The target was a histidine kinase from Planctomycetota.

Target sequence: MIAPSSYHPQAQLEQTIAELEALDDWNSQVLDETEIGVFDWPLQSHELYLSPIFKRMLGYRDHELPDSLQAWLSHIHPDDYDRVTTALDHAVRNGARKFEMMHRAKHRNGTTPLFLIKASIVRNSRGTPTRMLGAVIDLTAISEVLPAAANV

Starting binder sequence: SRRMNEKIIQRLKKILFLHLDGADALEKVKSDKYEELKKKFLKLLYKILEEAKFYYKIIKKQGKDKYIKNLLRIIKIIIKIIEEIIKEVEN

Predicted complex (target, then binder):
């Protein structure tokens, strides 16, 4: 399930649990066509791991886009850049354990897909943020069917 | 095989994303079903954690080339995220 959560958290969680239980049957699983990228960002570094699928979602082969913060930030749509970077800084500085963001991206071909980021912020025993780890999905096709998802 | 590895990774990624959604939803549950749902969700979290660790071992035995190293890195990221969710849920 990659749609935004409903206004009914209990029902959403019950559906999520049912989907997870259904996936327990490994051999009967129909694979979702939705590509999921992953990333791993040591927060003190200008280098971060971008999985090859994430780079493909932007239109690049793995070697064509470096594993760098600049590569990620430069592919955020300019109209979303300040909102995304402000939200990211706020989450990191204010003790959040999770970060969720939707933003338009700049694809190599000139289109502007809509990405959803869901991430965990790892903190050491002193509460200092050390790493952000997460997943990215392309919601462009879903956002055309469910416009409310684009407003998060 | 590469086909098997790809199925493993796709399964783990889908389960990861569902757990991220589920963790957000669990925080918002305000009914008398909270403890029951938390218990079920936590069992599923531990199950995926053990499954990911198992597949890490399986894939690690396949080699040390760049393809294998990338798959192992993805599984490690998934494991770390699931561990963070477990910490959050258990408080």
């Amino acid at each position: 399930m990659i749609a935004p959560s409903s206004y009914h958290p209990q029902a959403q969680l019950e559906q999520t649990i049912a989907e997870l239980e259904a996936l327990d049957d490994w051999n009967s699983q129909v694979l979702d066509e939705t590509e999921i990228g992953v990333f791993d960002w040591p927060l003190q570094s200008h280098e971060l791991y971008l999985s090859p699928i994430f780079k493909r979602m932007l239109g690049y082969r793995d070697h064509e886009l470096p594993d760098s913060l600049q590569a990620w930030l430069s592919h955020i749509h300019p109209d979303d850049y300040d909102r995304v970077t402000t939200a990211l800084d706020h989450a990191v500085r204010n003790g959040a354990r999770k970060f969720e963001m939707m933003h338009r991206a700049k694809h190599r071909n000139g289109t502007t897909p809509l990405f959803l980021i869901k991430a965990s912020i790892v903190r050491n025993s002193r509460g200092t943020p050390t790493r952000m780890l997460g997943a990215v999905i392309d919601l462009t096709a879903i956002s055309e069917v469910l416009p409310a998802a684009a407003n998060v | 095989s590469r086909r098997m590895n790809e199925k493993i990774i796709q399964r783990l990624k889908k389960i990861l994303f569902l757990h991220l959604d589920g963790a957000d939803a669990l925080e918002k549950v305000k009914s008398d079903k909270y403890e029951e749902l938390k218990k079920k969700f936590l069992k599923l979290l531990y199950k995926i954690l053990e499954e990911a660790k198992f597949y890490y071992k399986i894939i690690k035995k396949q080699g040390k080339d760049k393809y294998i190293k990338n798959l192992l890195r993805i599984i490690k990221i998934i494991i770390k995220i699931i561990e963070e969710i477990i910490k959050e849920v258990e408080n």

All structures and binding effects described here were predicted by computation rather than measured.

The first trial made the substitution K28E in binder helix 1, where Lys28 rested against target Pro9. Compared with the starting design, the variant was predicted to bind better, and it was kept. Glu28 retained the proline contact and added a hydrogen bond to target Tyr7. Either that bond or the removal of a positive charge could have accounted for the gain.

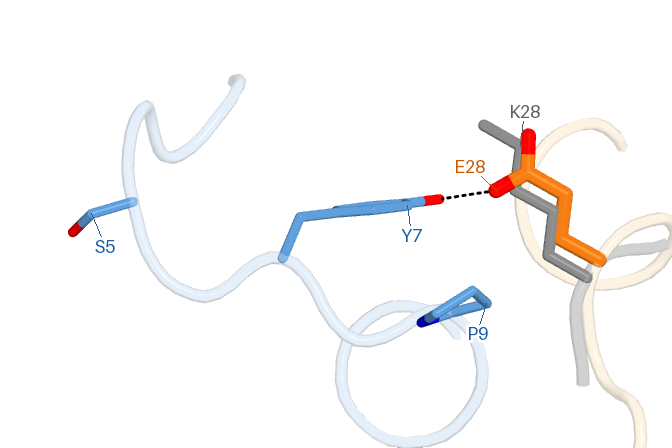
K28E near target Tyr7 and Pro9, with the old side chain gray, the new one orange and target residues blue. Throughout, dashed lines are the polar contacts of just the one model drawn; the text follows the consensus of the predictions, so the two can differ.

Trial 2, E28Q, replaced the glutamate touching target Tyr7 and Pro9 with its neutral amide. The predicted affinity about equalled that of the best design so far, and Glu28 stayed. Gln28 touched Pro9 without bonding to Tyr7, suggesting that removing the lysine had mattered more than forming that bond.

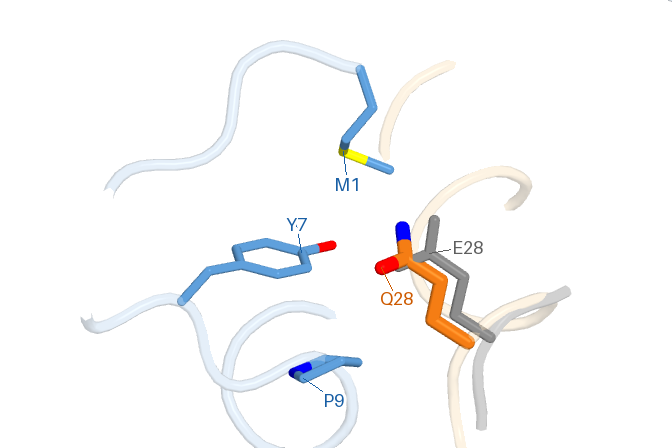
E28Q with target Met1, Tyr7 and Pro9.

Trial 3 examined I81N in binder helix 3, where Ile81 lay against the target strand residues Leu133 and Gly134. Predicted binding was diminished. Asn81 formed hydrogen bonds to target Ser120 and the Leu133 backbone but lost the Gly134 contact. These bonds probably did not repay the cost of stripping water from an amide and giving up hydrophobic packing.

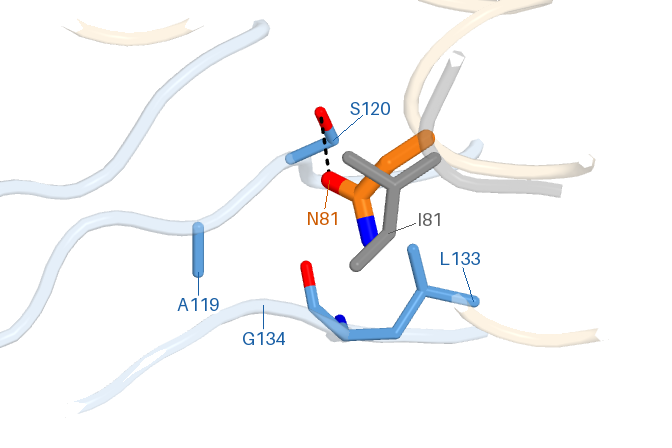
I81N with target Ser120, Leu133 and Gly134.

Trial 4 combined the reversion E28K, at the contact with target Tyr7 and Pro9, with E84D in helix 3, where Glu84 met target Ser120 and Val122. The pair was computed to be far worse than the best design so far. The variant could not be placed reliably on the target. Lys28 had been tolerated at the start, which cast suspicion on the shorter reach of Asp84, but that substitution was not tested alone.

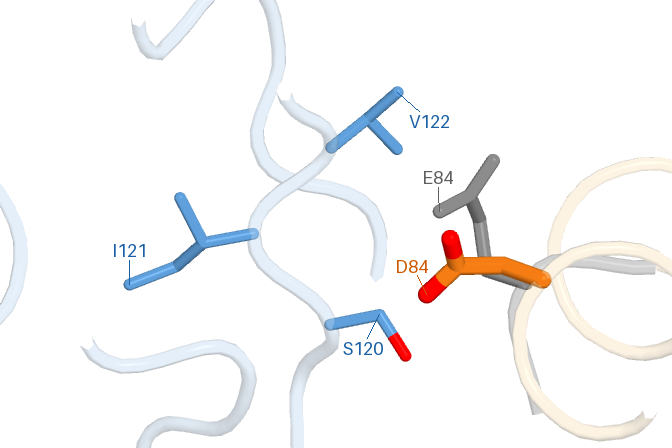
E84D with target Ser120, Ile121 and Val122.

Trial 5, A25E, lengthened a helix 1 side chain facing target Gln12 and Leu13. The predicted affinity exceeded that of the best design so far, and the substitution was carried forward. Glu25 kept those contacts and reached target Thr16 with a hydrogen bond. Its methylene groups likely preserved the packing of alanine while delivering a carboxylate to the threonine hydroxyl.

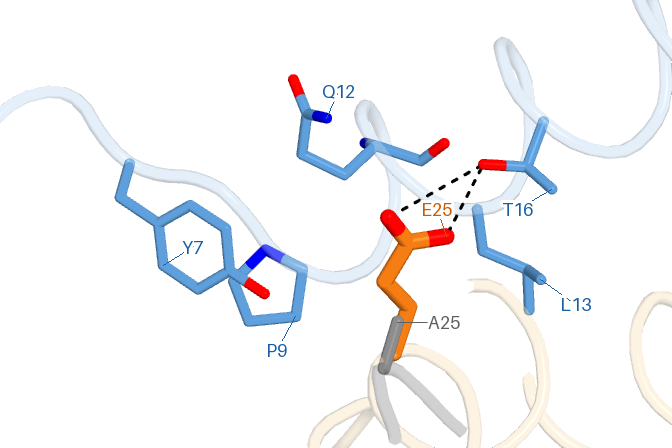
A25E with target Gln12, Leu13 and Thr16.

Trial 6 examined L18W and E27R in helix 1. Binder Leu18 lay against target Glu19 and Leu20, and binder Glu27 formed a salt bridge with target Lys98. Modelled binding was weakened. Trp18 only grazed target Lys118, Arg27 made no lasting contact, and binder Asp24 lost a salt bridge to Lys118. Poor fit of the large ring and charge reversal near Lys98 were both plausible causes.

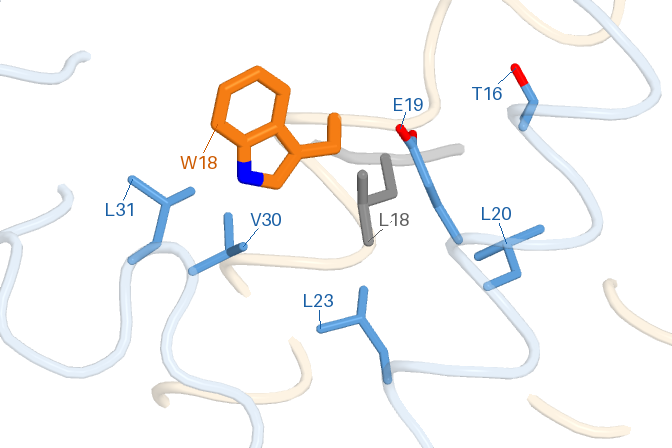
L18W with target Glu19, Leu20 and Leu23.

Trial 7 paired L26F in helix 1 with N70L in helix 3. Binder Leu26 touched target Leu13, while binder Asn70 hydrogen-bonded to target Tyr49 and rested on Pro52. The variant was predicted to be far worse than the best design so far. No dependable binding arrangement emerged. The ring may have crowded the Leu13 site, and a leucine side chain cannot hydrogen-bond to Tyr49, but the effects were not separated.

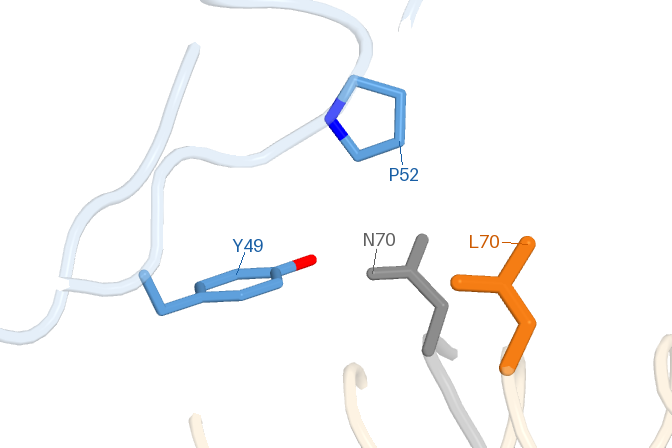
N70L overlaid on the earlier design's pose, with target Tyr49 and Pro52.

Trial 8 introduced R11N and I77L. Arg11, in binder helix 1, bonded to the backbone of target Leu23 and lay against Trp26; Ile77, in binder helix 3, sat among target Val38, Asp40, Tyr49 and Leu133. The expected affinity fell far below that of the best design so far. The position of the binder became uncertain. Asparagine may have been too short to replace arginine, or the different branching of leucine may have fitted poorly.

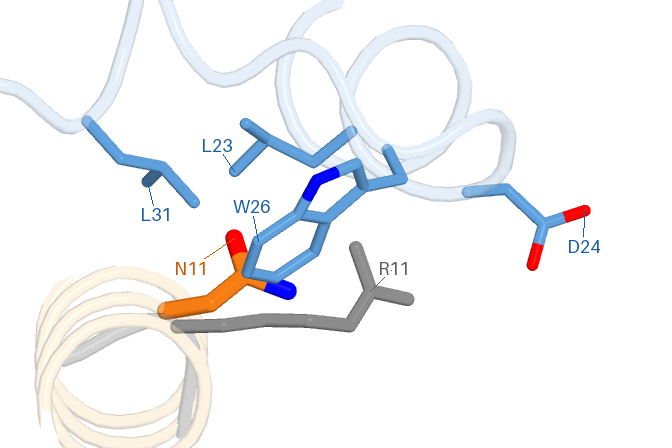
R11N overlaid on the earlier design's pose, with target Leu23 and Trp26.

Trial 9 examined R11D, at the same contact with target Leu23 and Trp26, together with E27M, which replaced a partner of target Lys98. Predicted binding was greatly diminished. No reliable complex was obtained. Aspartate cannot donate a hydrogen bond to a backbone carbonyl and may have been repelled by target Asp24, while methionine cannot form a salt bridge. Either change could have been responsible.

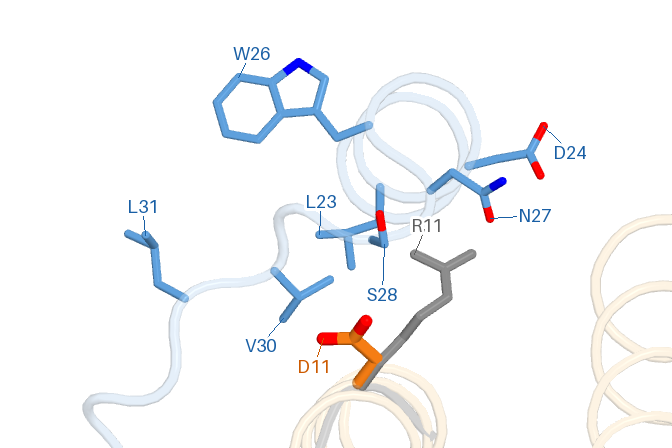
R11D with target Leu23, Asp24 and Trp26.

Trial 10 made I48F in binder helix 2, where Ile48 had no persistent contact with the target. The variant was computed to be far worse than the best design so far. Phe48 also stayed clear of the target, and small shifts elsewhere, such as binder Glu28 releasing target Tyr7, did not explain so large an effect. The ring may have disturbed the packing of the binder's own helices.

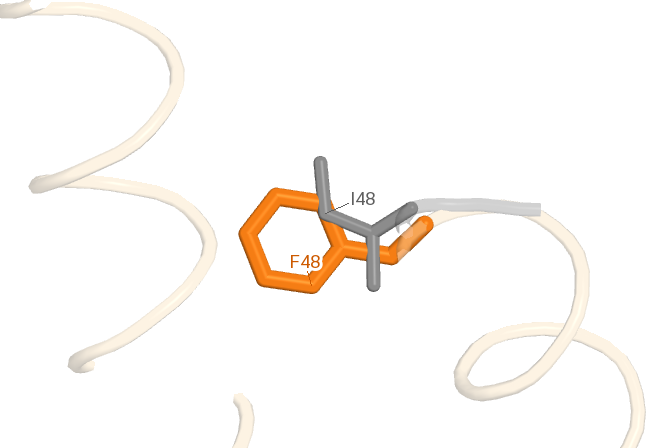
I48F, with no target residue close enough to be drawn.

Trial 11, E84V, placed a small hydrophobic residue where binder Glu84 touched target Ser120 and Val122. The predicted affinity trailed that of the best design so far. Val84 reached only Ser120, and binder Lys80 left target Val122, gaining a salt bridge to target Asp40 but approaching the like-charged Arg131. As with aspartate, insufficient length was a possible cause, although valine also favors helices less than glutamate does.

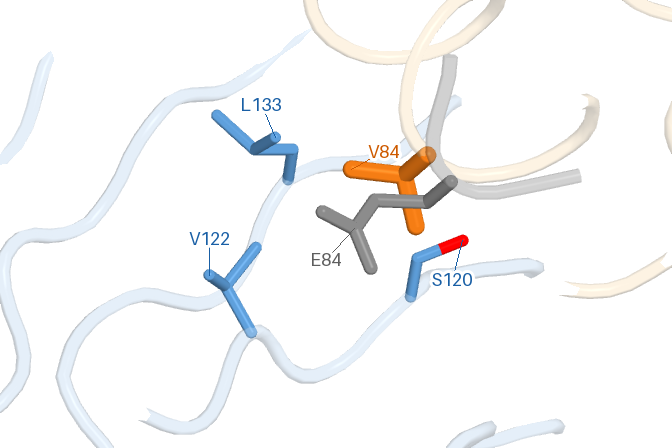
E84V with target Ser120, Val122 and Leu133.

Trial 12 examined G22Q in helix 1, where Gly22 made only faint contact with target Leu13 and Thr16. Modelled binding was reduced. Gln22 hydrogen-bonded to Thr16, but binder Leu18 lost target Glu19 and Leu20, and binder Arg11 lost its bond to the target Leu23 backbone. Glycine probably allowed a close approach between helices that the added side chain obstructed.

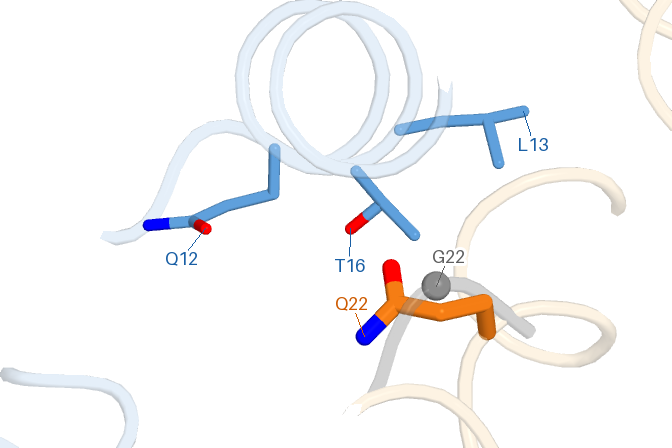
G22Q with target Gln12, Leu13 and Thr16.

Trial 13, E25D, removed a methylene from the glutamate that touched target Gln12 and Leu13 and bonded to Thr16. The variant was predicted to be far worse than the best design so far. It had no well-defined placement on the target. Since alanine had been tolerated, a missing hydrogen bond seemed an insufficient explanation. More likely, aspartate held its charge too near the packed surface and destabilized the binder helix.

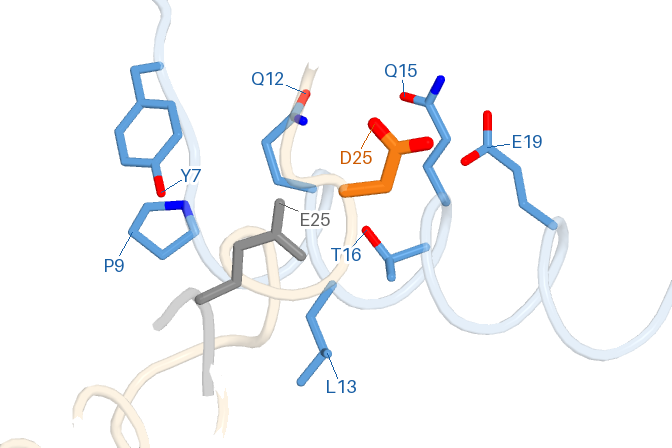
E25D overlaid on the earlier design's pose, with target Gln12, Leu13 and Thr16.

Trial 14, D24Q, neutralized a helix 1 residue that formed salt bridges with target Lys98 and Lys118, close to target Glu100. The computed affinity fell short of that of the best design so far. Gln24 only brushed Lys98. Attraction to the lysines had apparently outweighed any repulsion from Glu100.

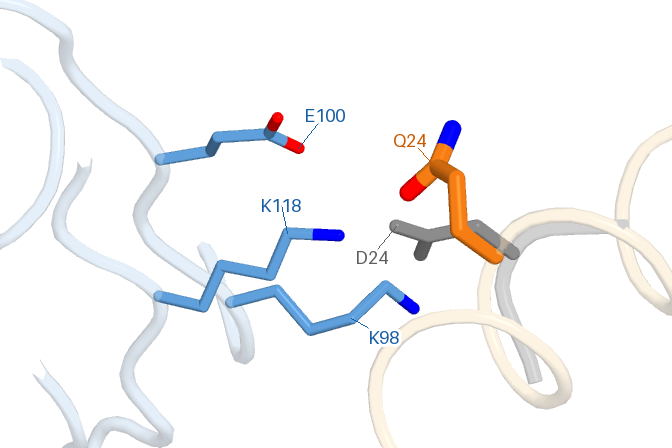
D24Q with target Lys98, Glu100 and Lys118.

Trial 15 examined K13T in helix 1 and K80I in helix 3. Binder Lys13 touched target Ile36 and bonded to its backbone, while binder Lys80 lay against target Val122 and Leu133. Predicted binding was enhanced, and both substitutions were kept. Thr13 settled against target Val38 and Ala135, binder Lys14 took up contact with Ile36, and Ile80 made no consistent target contact. Withdrawing charges from largely nonpolar surroundings may have helped, though neither substitution could be credited individually.

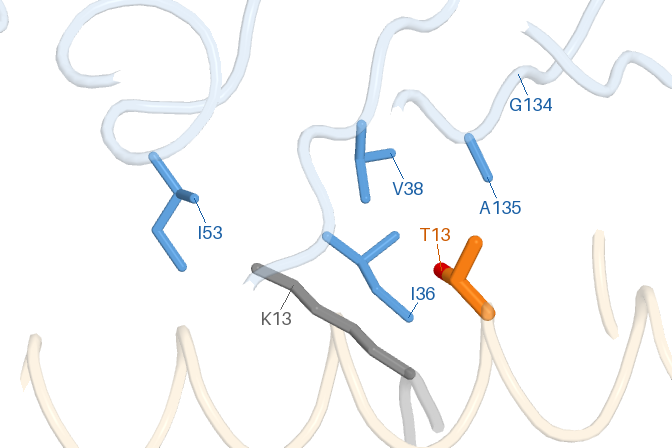
K13T with target Ile36, Val38 and Ala135.

Trial 16 combined F17W in helix 1 with L71I in helix 3. Binder Phe17 covered target Lys118, Ala119, Ser120, Gly134 and Ala135, whereas binder Leu71 made no regular target contact. The pair was predicted to be better than the best design so far and was carried forward. Trp17 kept Lys118 and Ala135 and shifted onto target Ile36, Leu116, Val136 and Ile137, while Ile71 remained off the interface. The broader ring plausibly suited this hydrophobic patch, but an internal effect of Ile71 could not be excluded.

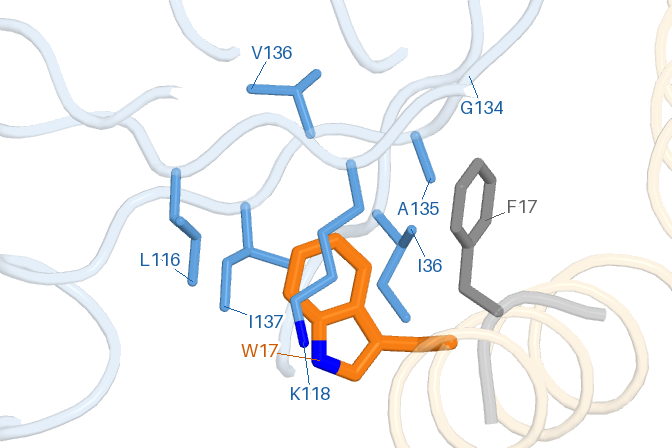
F17W with target Ile36, Leu116, Lys118, Ala135 and Ile137.

Trial 17 introduced T13D and E25Q in helix 1. Binder Thr13 now lay against target Ile36, and binder Glu25 touched target Gln12 and Leu13 and bonded to Thr16. The predicted affinity was far below that of the best design so far. No credible bound structure resulted. A short charged side chain beside Ile36 was a likely liability, although the loss of charge at position 25 may also have contributed.

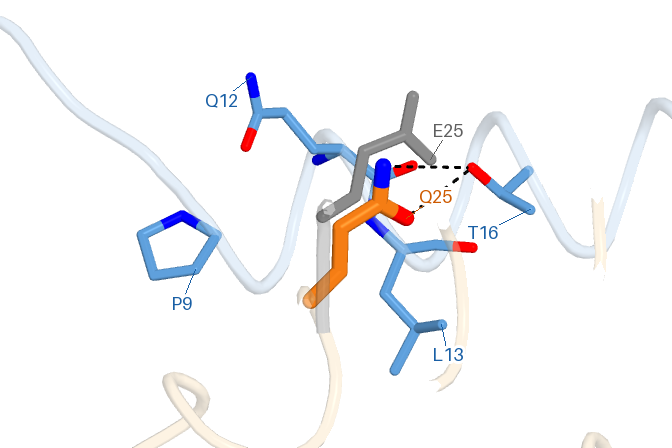
E25Q with target Gln12, Leu13 and Thr16.

Trial 18 examined D21Q in helix 1 and F54K in helix 2. Binder Asp21 formed a salt bridge with target Lys118, and binder Phe54 had no sustained target contact. Modelled binding was strengthened, and both substitutions were kept. Gln21 hydrogen-bonded to target Thr16, binder Asp24 took over the bridge to Lys118, and binder Phe41 gained target Ile17 and Leu20. Lys54 stayed off the interface. An added polar contact with Lys118 still paired may have explained the gain, but the substitutions were not tested separately.

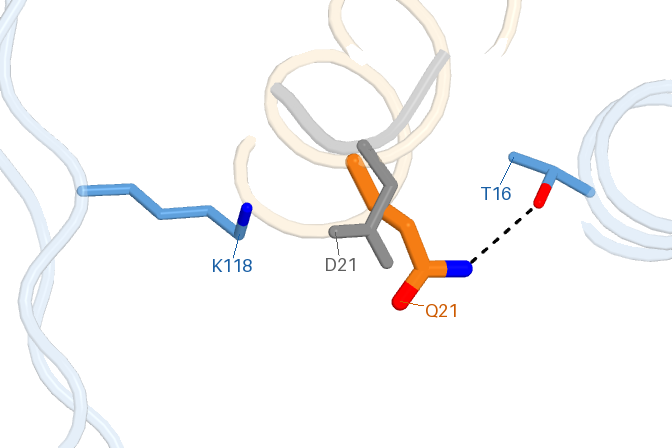
D21Q with target Thr16 and Lys118.

The best design overall was that of trial 18, carrying K13T, F17W, D21Q, A25E, K28E, F54K, L71I and K80I. It was predicted to bind far better than the starting design, with a confidently modelled interface.

Final binder sequence: SRRMNEKIIQRLTKILWLHLQGADELEEVKSDKYEELKKKFLKLLYKILEEAKKYYKIIKKQGKDKYIKNILRIIKIIIIIIEEIIKEVEN

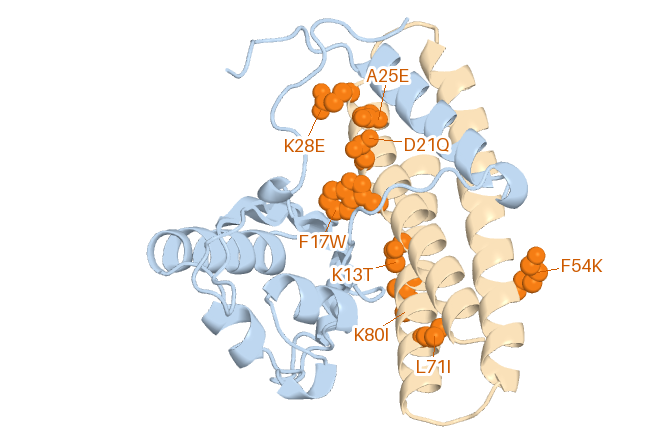
The final complex, with the target pale blue, the binder pale orange and side chains that differ from the start as orange spheres.

The predictions favored a binder that covered both the target's N-terminal helix and its strands with closely fitted side chains. On the strands, binder Trp17 lay over target Leu116, Ala135 and Ile137, binder Ile77 and Ile81 flanked target Leu133, and the long binder Glu84 reached target Val122. Small, uncharged binder Thr13 sat beside target Ile36. Target Lys98 and Lys118 favored acidic partners, supported most directly at binder position 24 and more tentatively at 27.

Along the target helix, the predictions favored glycine at binder position 22, glutamate at 25, and glutamate or glutamine at 28, with binder Gln21 joining Glu25 in bonding to target Thr16. Binder Leu18 and Leu26 supplied hydrophobic packing, binder Arg11 reached target Leu23 and Trp26, and binder Asn70 bonded to target Tyr49, though these were changed only in pairs.

The predictions disfavored aspartate at binder position 25, asparagine at 81, valine at 84, neutralization of 24, and added bulk at 22 or, away from the interface, at 48. New hydrogen bonds did not improve predicted binding when they came at the expense of existing packing.